The surface this nanobody covered was a stretch of beta strands and neighboring loops, where an exposed methionine and small hydrophobic residues lay among acidic side chains. It belonged to a superoxide dismutase copper/zinc binding domain-containing protein from Paracoccus. Every structure here was modeled, and every verdict on binding was a prediction drawn from the modeled interface, not a measurement.

The target's sequence was: MMTRVKTATLLAILAAGPVMAAETTSLSADLADGQDNARGTVEATETPSGMMHVKIQLMDVPQGIYGAHLHETGLCEGPDFKSAGGHLAQDGEDHGVLSENGPHIGDMPNVHVPENGAIIVEYFIPELGADLISDDDGTAFMLHAQADDLTSQPSGDAGDRMLCGVLAEAS

The starting nanobody was: QVQLVESGGGLVQAGGSLRLSCAASGFTSSIPIMAWYRQAPGKEREWVAAIFVRVGRTKYADSVKGRFTISRDNAKNTVYLQMNSLKPEDTAVYYCYVLDNGPYWGQGTQVTVSA

Modelled complex:
Amino acid sequence: MMTRVKTATLLAILAAGPVMAAETTSLSADLADGQDNARGTVEATETPSGMMHVKIQLMDVPQGIYGAHLHETGLCEGPDFKSAGGHLAQDGEDHGVLSENGPHIGDMPNVHVPENGAIIVEYFIPELGADLISDDDGTAFMLHAQADDLTSQPSGDAGDRMLCGVLAEAS
Amino acid sequence: QVQLVESGGGLVQAGGSLRLSCAASGFTSSIPIMAWYRQAPGKEREWVAAIFVRVGRTKYADSVKGRFTISRDNAKNTVYLQMNSLKPEDTAVYYCYVLDNGPYWGQGTQVTVSA
């Protein structure tokens, strides 16, 4: 009688921990003018692709072309909004897409408001994350009274700060 | 299809109160902003009050601060304007407004404040 020794194969079970759905961070800003009138909203949402989805909705804004920027300080003290500080930028960045060392990470395309005073603008910002927006000083969205020329330092000669809102988590 | 239905307008004596309502239906997303505008005879439409729905923050035009209160019933998607200490200069058509992927306007409700 031949005794067969069965070789037990030890199967290494890789314990997969529970898969937690990545929480999508969404930040919003209530936009107001220097007299504290409501003028719109900005929503900034992290995406699985690693880009920031930015959606700007304006209401009751005069027809025109306006520079749009993120500012480095999350304060919107009217009427001049100087409390928001300068543009949100990383080291070595100059203002504007037409500058050799530009743009600032906070620089955005000009917003073209039609005669009816309302517009929706959406775009994606690479390398912008909620951690940069929600740092110790926070971040403000700013709409300027004039168009950004895309190259003049430090702010594209975009004129006065017209609308401001602090980007913060809504929940 | 989005619909905004105002109610609660009417005739009231100076010093009186009215409460306007606006029921919003047909929205497929969370509404970011709900507001009230008004237009007096011979004048341009003007903003009165807004609520930024996601954070619950309210803002008011200077002419109505302390007298008017905007509020919202989240369960019903209904915005209210409580109007106290009414003055003849508050006489206007009041419009409900929603900003949600573009502007939406109600048909308006008349408010008349007699001296």

Residues are numbered sequentially along each chain, with no antibody scheme. At the start, the binder's CDR2 faced the target's Asp30, Asp36 and Glu43, while its CDR3 lay over the target's Gln57, Met59 and Ala118. Every swap was made in the binder, and each variant was built on and compared with the best design so far, the template.

We begin in CDR3. With Gly102 to Asp and Pro103 to Glu in place, predicted binding was stronger than for the starting design. Position 102 still only grazed the target's Ile120, and Glu103 rested on the target's Ala118 as proline had. Elsewhere, the binder's Phe52, Arg57 and Leu99 gained packing, while its Ile33 and Tyr37 lost some. Replacing glycine and proline may have let the loop settle differently, though neither swap could be credited alone. This became the template.

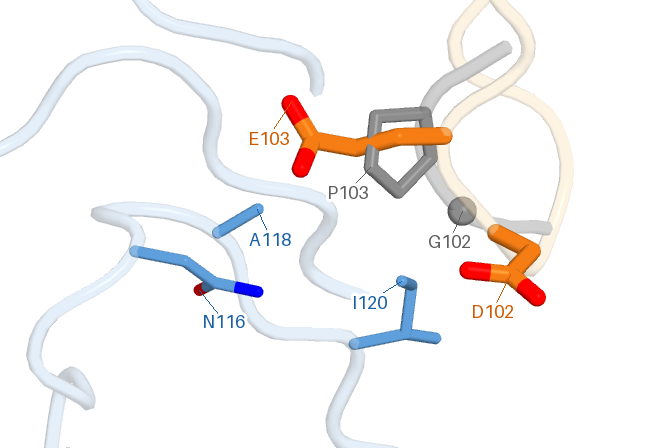
Gly102 to Asp and Pro103 to Glu near the target's Asn116, Ala118 and Ile120, with old side chains gray, new ones orange and target residues blue. Only one of the repeated predictions is pictured each time, with dashes for its possible hydrogen bonds; a bond that most other predictions lack is treated as absent in the text.

The computed consequence of Arg57 to Tyr with Glu103 to Thr was greatly weakened binding. The model could not place this variant reliably. Arg57 had formed a salt bridge with the target's Asp30, which a neutral tyrosine could not reproduce. That was a plausible cause, although the swap over the target's Ala118 may have contributed.

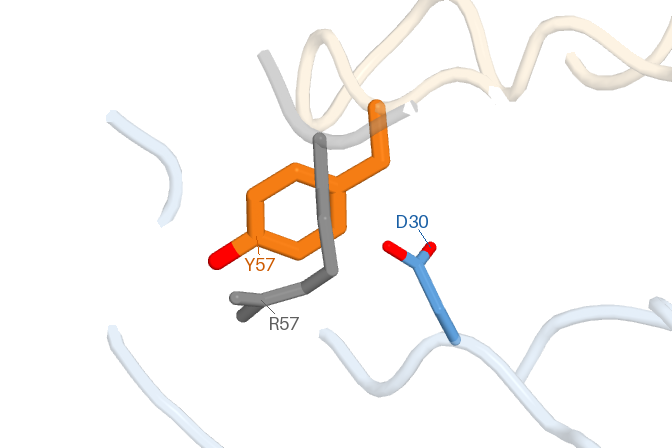
Arg57 to Tyr beside the target's Asp30.

Against the template, the variant with Arg54 to His and Leu99 to Ile was probably a far weaker binder. No dependable pose emerged. Arg54 had paired with the target's Glu43, and histidine is shorter and mostly uncharged. Leu99 had nestled against the target's Gln57, Leu58 and Met59, where isoleucine, branching closer to the backbone, might have fitted poorly.

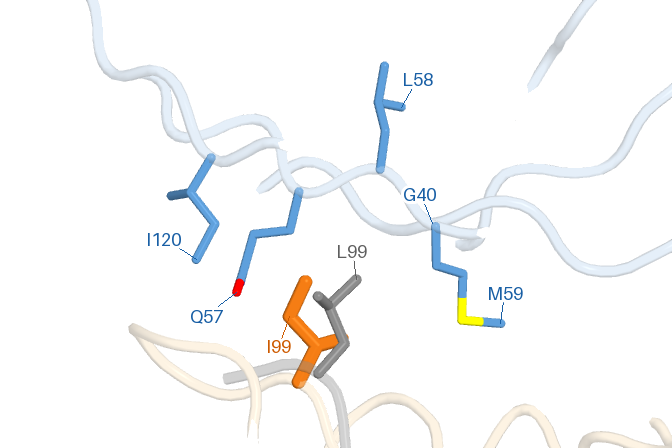
Leu99 to Ile among the target's Gln57, Leu58 and Met59.

The predicted effect of Lys59 to Glu with Glu103 to Gln was sharply reduced engagement. The binder's Lys59 had lain against the target's Ala32 and made a salt bridge with its Asp36. Reversing that charge would turn attraction into repulsion, which may explain why the complex could not be modeled with confidence.

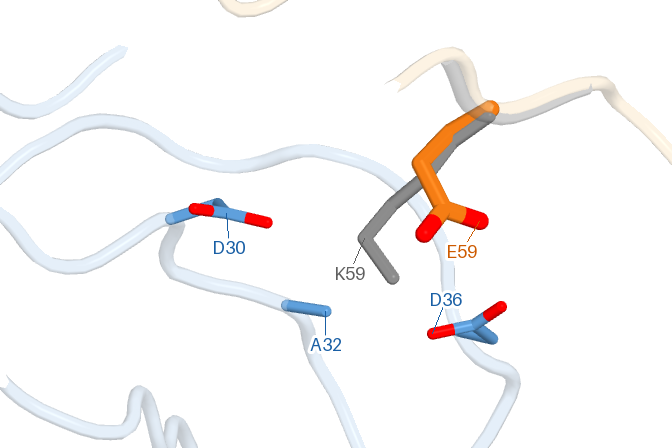
Lys59 to Glu, laid onto the template's pose, near the target's Asp30, Ala32 and Asp36.

According to the model, Asp100 to Tyr with Asp102 to Gln decreased binding. Tyr100 gained a backbone hydrogen bond to the target's Gln57, and Gln102 remained marginal. But the binder's Asn101, sitting between them, lost its hydrogen bonds to the target's Lys55 and Gln57. The new bond apparently did not repay that loss.

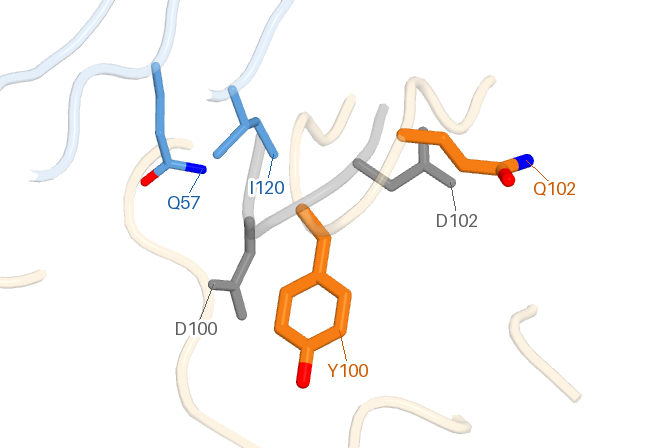
Asp100 to Tyr and Asp102 to Gln near the target's Gln57 and Ile120.

With Phe52 to Ser and Arg57 to His, binding was predicted to be much weaker, and the pose was uncertain. Phe52 had spread its ring over the target's Asp30, Ala38 and Thr41, an area serine was too small to cover. Histidine was also unlikely to sustain the salt bridge to that aspartate.

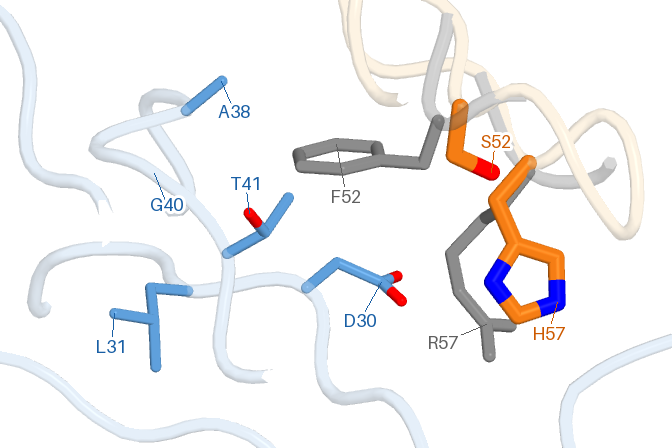
Phe52 to Ser and Arg57 to His, laid onto the template's pose, by the target's Asp30, Ala38 and Thr41.

Asp100 to Leu with Asp102 to Phe brought a large drop in computed binding. Leu100 only brushed the target, and Phe102 found no lasting contact, so the added hydrophobic surface bought little. Once again, the binder's Asn101 lost its hydrogen bonds, suggesting that its neighbors mattered by holding it in position.

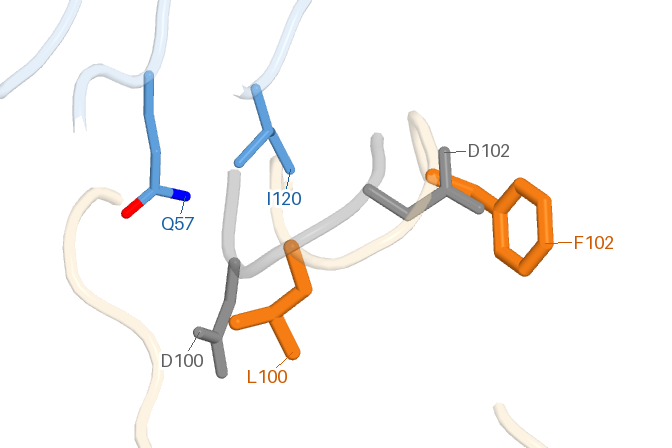
Asp100 to Leu and Asp102 to Phe near the target's Gln57 and Ile120.

Next came Arg57 to Ser with Tyr97 to Lys, probably a much poorer binder than the template. Its placement was unresolved. Serine had neither the reach nor the charge to pair with the target's Asp30, and lysine put a flexible, charged chain where an aromatic ring had met the target's Met59.

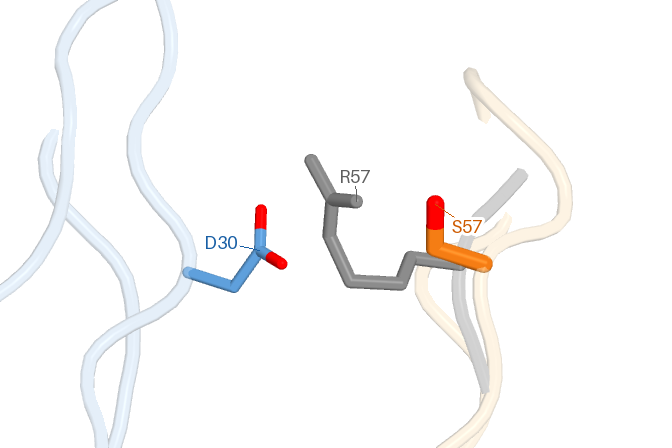
Arg57 to Ser, laid onto the template's pose, beside the target's Asp30.

For Phe52 to Tyr with Arg54 to Ser, modeled engagement was reduced. Tyrosine's hydroxyl offered hydrogen bonds to the target's backbone at Leu31 and Gly40, though packing on the target's Thr41 was lost. Ser54, meanwhile, hardly reached the target, giving up arginine's salt bridge to Glu43. Those losses seemed to outweigh the new bonds.

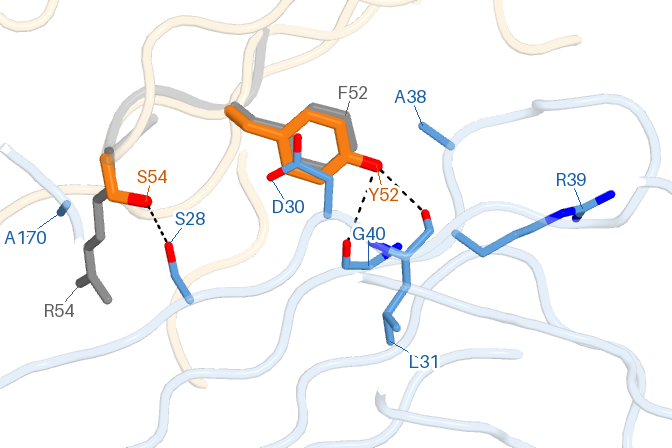
Phe52 to Tyr and Arg54 to Ser near the target's Ser28, Asp30, Leu31 and Gly40.

The model indicated that Phe52 to Tyr with Tyr97 to Phe greatly decreased binding. Tyr52 kept the old packing and bonded to the target's backbone, while Phe97 still met the target's Met59. The binder's Ile33 slipped off the target's Thr41, but the contacts did not explain so large a fall.

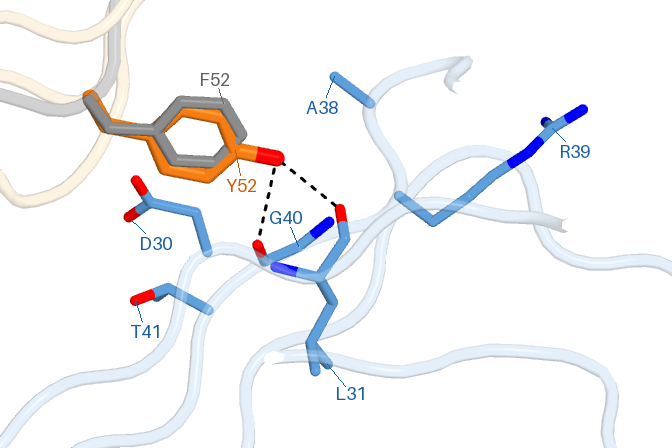
Phe52 to Tyr among the target's Asp30, Leu31, Ala38, Gly40 and Thr41.

With Ala50 to Met and Glu103 to Val in place, expected binding was far below the template's. No convincing complex formed in the model. Ala50, in CDR2, had sat just within reach of the target's Ala38, so a long methionine may have crowded that spot. Valine at 103 could also have disturbed CDR3.

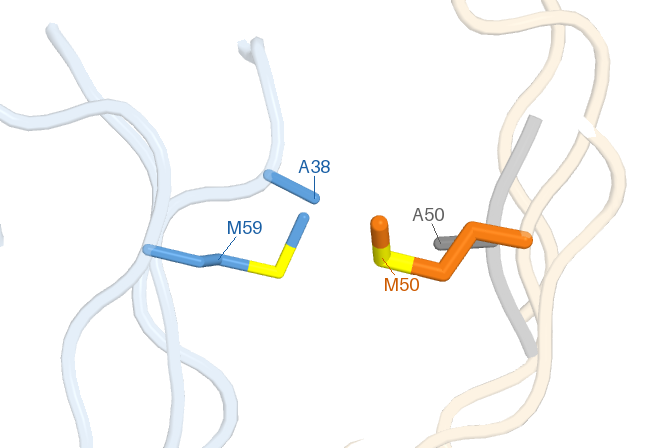
Ala50 to Met near the target's Ala38 and Met59.

The predicted result of Tyr97 to Arg with Leu99 to Ala was severely weakened binding, without a trustworthy pose. Both original side chains had pressed against the target's Met59. Making one charged and trimming the other to a methyl group presumably dismantled that hydrophobic patch.

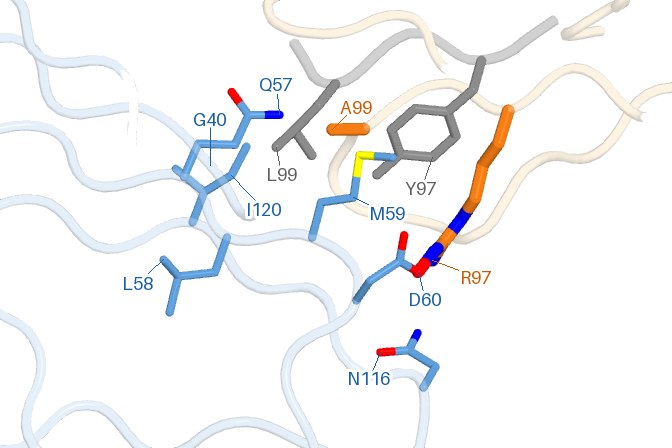
Tyr97 to Arg and Leu99 to Ala around the target's Gln57, Leu58 and Met59.

Compared with the template, the variant with Asp100 to Asn and Glu103 to Gln was probably the stronger binder. Each swap turned an acid into an amide of similar size, and neither changed its own contacts. Farther off, the binder's framework Tyr37 gained packing and a hydrogen bond with the target's Asp60, while its Ile33 and Arg57 lost some packing. Shedding negative charge may have suited this acidic target. Gln103 was evidently acceptable here, pointing to Lys59 to Glu as the likelier cause of the earlier loss. This became the template, with Asn100, Asp102 and Gln103.

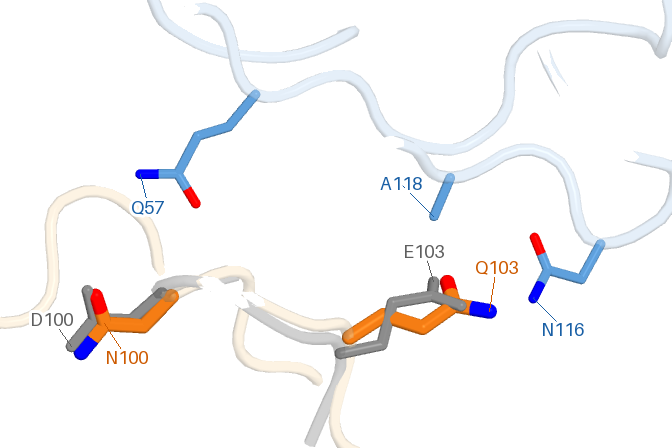
Asp100 to Asn and Glu103 to Gln near the target's Gln57, Asn116 and Ala118.

Under Gly56 to Asp with Asp102 to Gly, computed engagement fell steeply. Position 56 made no stable contact either way, and position 102 still skimmed the target's Ile120. Yet the binder's Tyr37 shifted from the target's Asp60 to its Met59, losing the hydrogen bond. Moving glycines in and out of the loops may have altered how the binder sat.

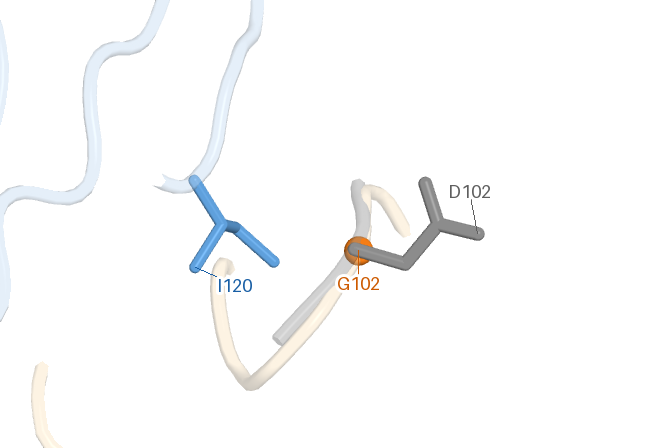
Asp102 to Gly beside the target's Ile120.

In the model, Val55 to Arg with Tyr97 to Val strongly decreased binding and left the pose undetermined. The binder's Val55 had lightly touched the target's Ser28 and Asp30. Arginine might have complemented that acid, but could have been too bulky, and valine at 97 removed the ring that had covered the target's Met59.

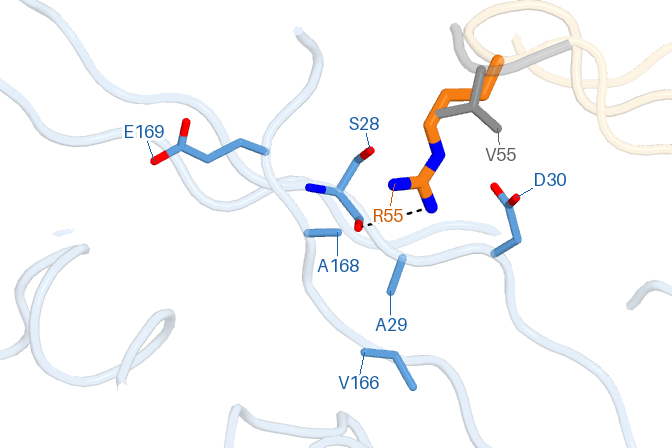
Val55 to Arg near the target's Ser28, Asp30 and Glu169.

With Phe52 to Tyr and Asp102 to Gly, predicted binding was much weaker than the template's. Tyr52 again bonded to the backbone of the target's Leu31, but the binder's Leu99 lost touch with the target's Leu58. Both variants that restored Gly102 had now fared badly, hinting that aspartate steadied CDR3 despite its slight contact.

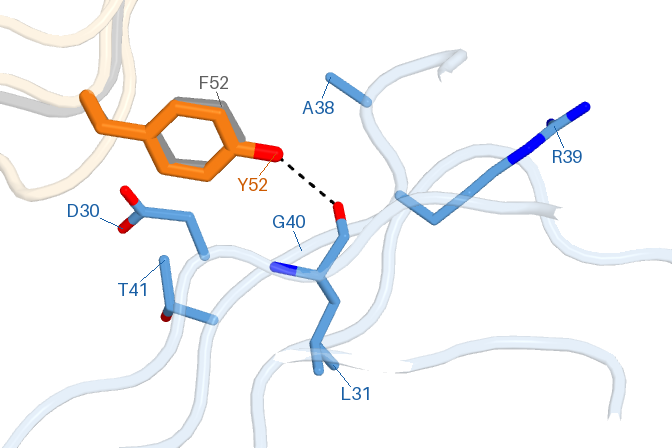
Phe52 to Tyr near the target's Asp30, Leu31 and Ala38.

The modeled consequence of Arg57 to His with Leu99 to Gln was a major loss of binding. No reliable arrangement was found. The pair gave up arginine's charge beside the target's Asp30 and put a polar amide against the target's Leu58 and Met59, and either could have been responsible.

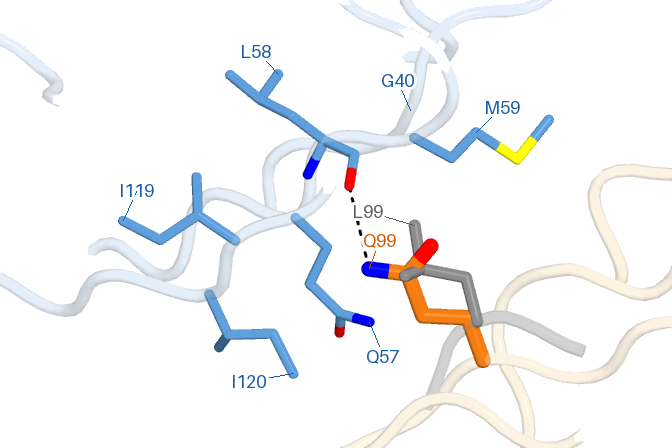
Leu99 to Gln among the target's Gln57, Leu58 and Met59.

Set against the template, the variant with Phe52 to Tyr and Val55 to Ser was probably the stronger binder. Tyr52 retained its packing, extended it to the target's Thr41 and bonded to the backbone of the target's Leu31. Ser55 turned valine's glancing touch into a hydrogen bond with the target's Asp30, and the binder's Ile33 returned to the target's Thr41. Tyr52 had accompanied losses before, so its value seemed to depend on its partners. Both swaps were kept.

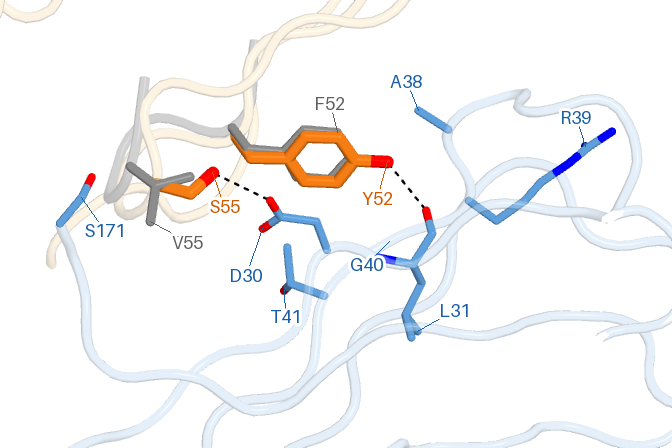
Phe52 to Tyr and Val55 to Ser near the target's Asp30, Leu31, Ala38 and Thr41.

That variant was the best overall, with a confidently modeled interface and far better predicted binding than the start. It carried Tyr52, Ser55, Asn100, Asp102 and Gln103.

Its sequence was: QVQLVESGGGLVQAGGSLRLSCAASGFTSSIPIMAWYRQAPGKEREWVAAIYVRSGRTKYADSVKGRFTISRDNAKNTVYLQMNSLKPEDTAVYYCYVLNNDQYWGQGTQVTVSA

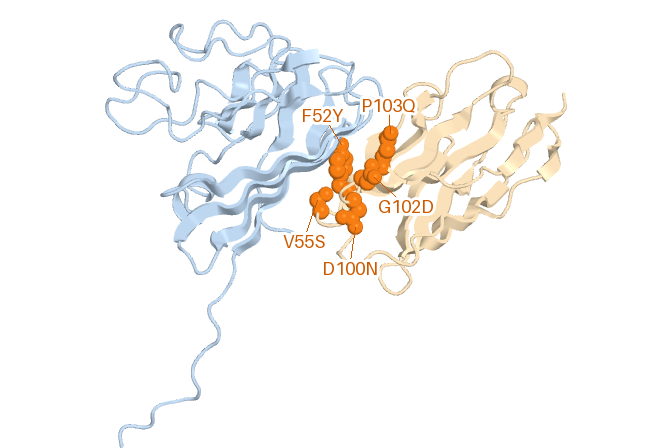
The whole final complex, with the target pale blue, the binder pale orange and side chains that differ from the start as orange spheres.

So what did this target want? The predictions favored long, positive side chains in CDR2: the binder's Arg54, Arg57 and Lys59, facing the target's Glu43, Asp30 and Asp36 respectively. They favored an aromatic ring at binder position 52, with tyrosine doing best alongside a small hydrogen-bonding serine at 55. Around the target's Met59, they favored keeping the binder's Tyr97 and Leu99, with Ile33 and Tyr37 alongside. In CDR3, they favored Asn101 bonded to the target's Lys55 and Gln57, supported by polar Asn100, Asp102 and Gln103.

Because the swaps came in pairs, these preferences remained inferences. The predictions argued against removing or reversing the CDR2 charges, shrinking or charging the side chains over the target's Met59, placing bulky hydrophobic residues beside the binder's Asn101, and returning its position 102 to glycine.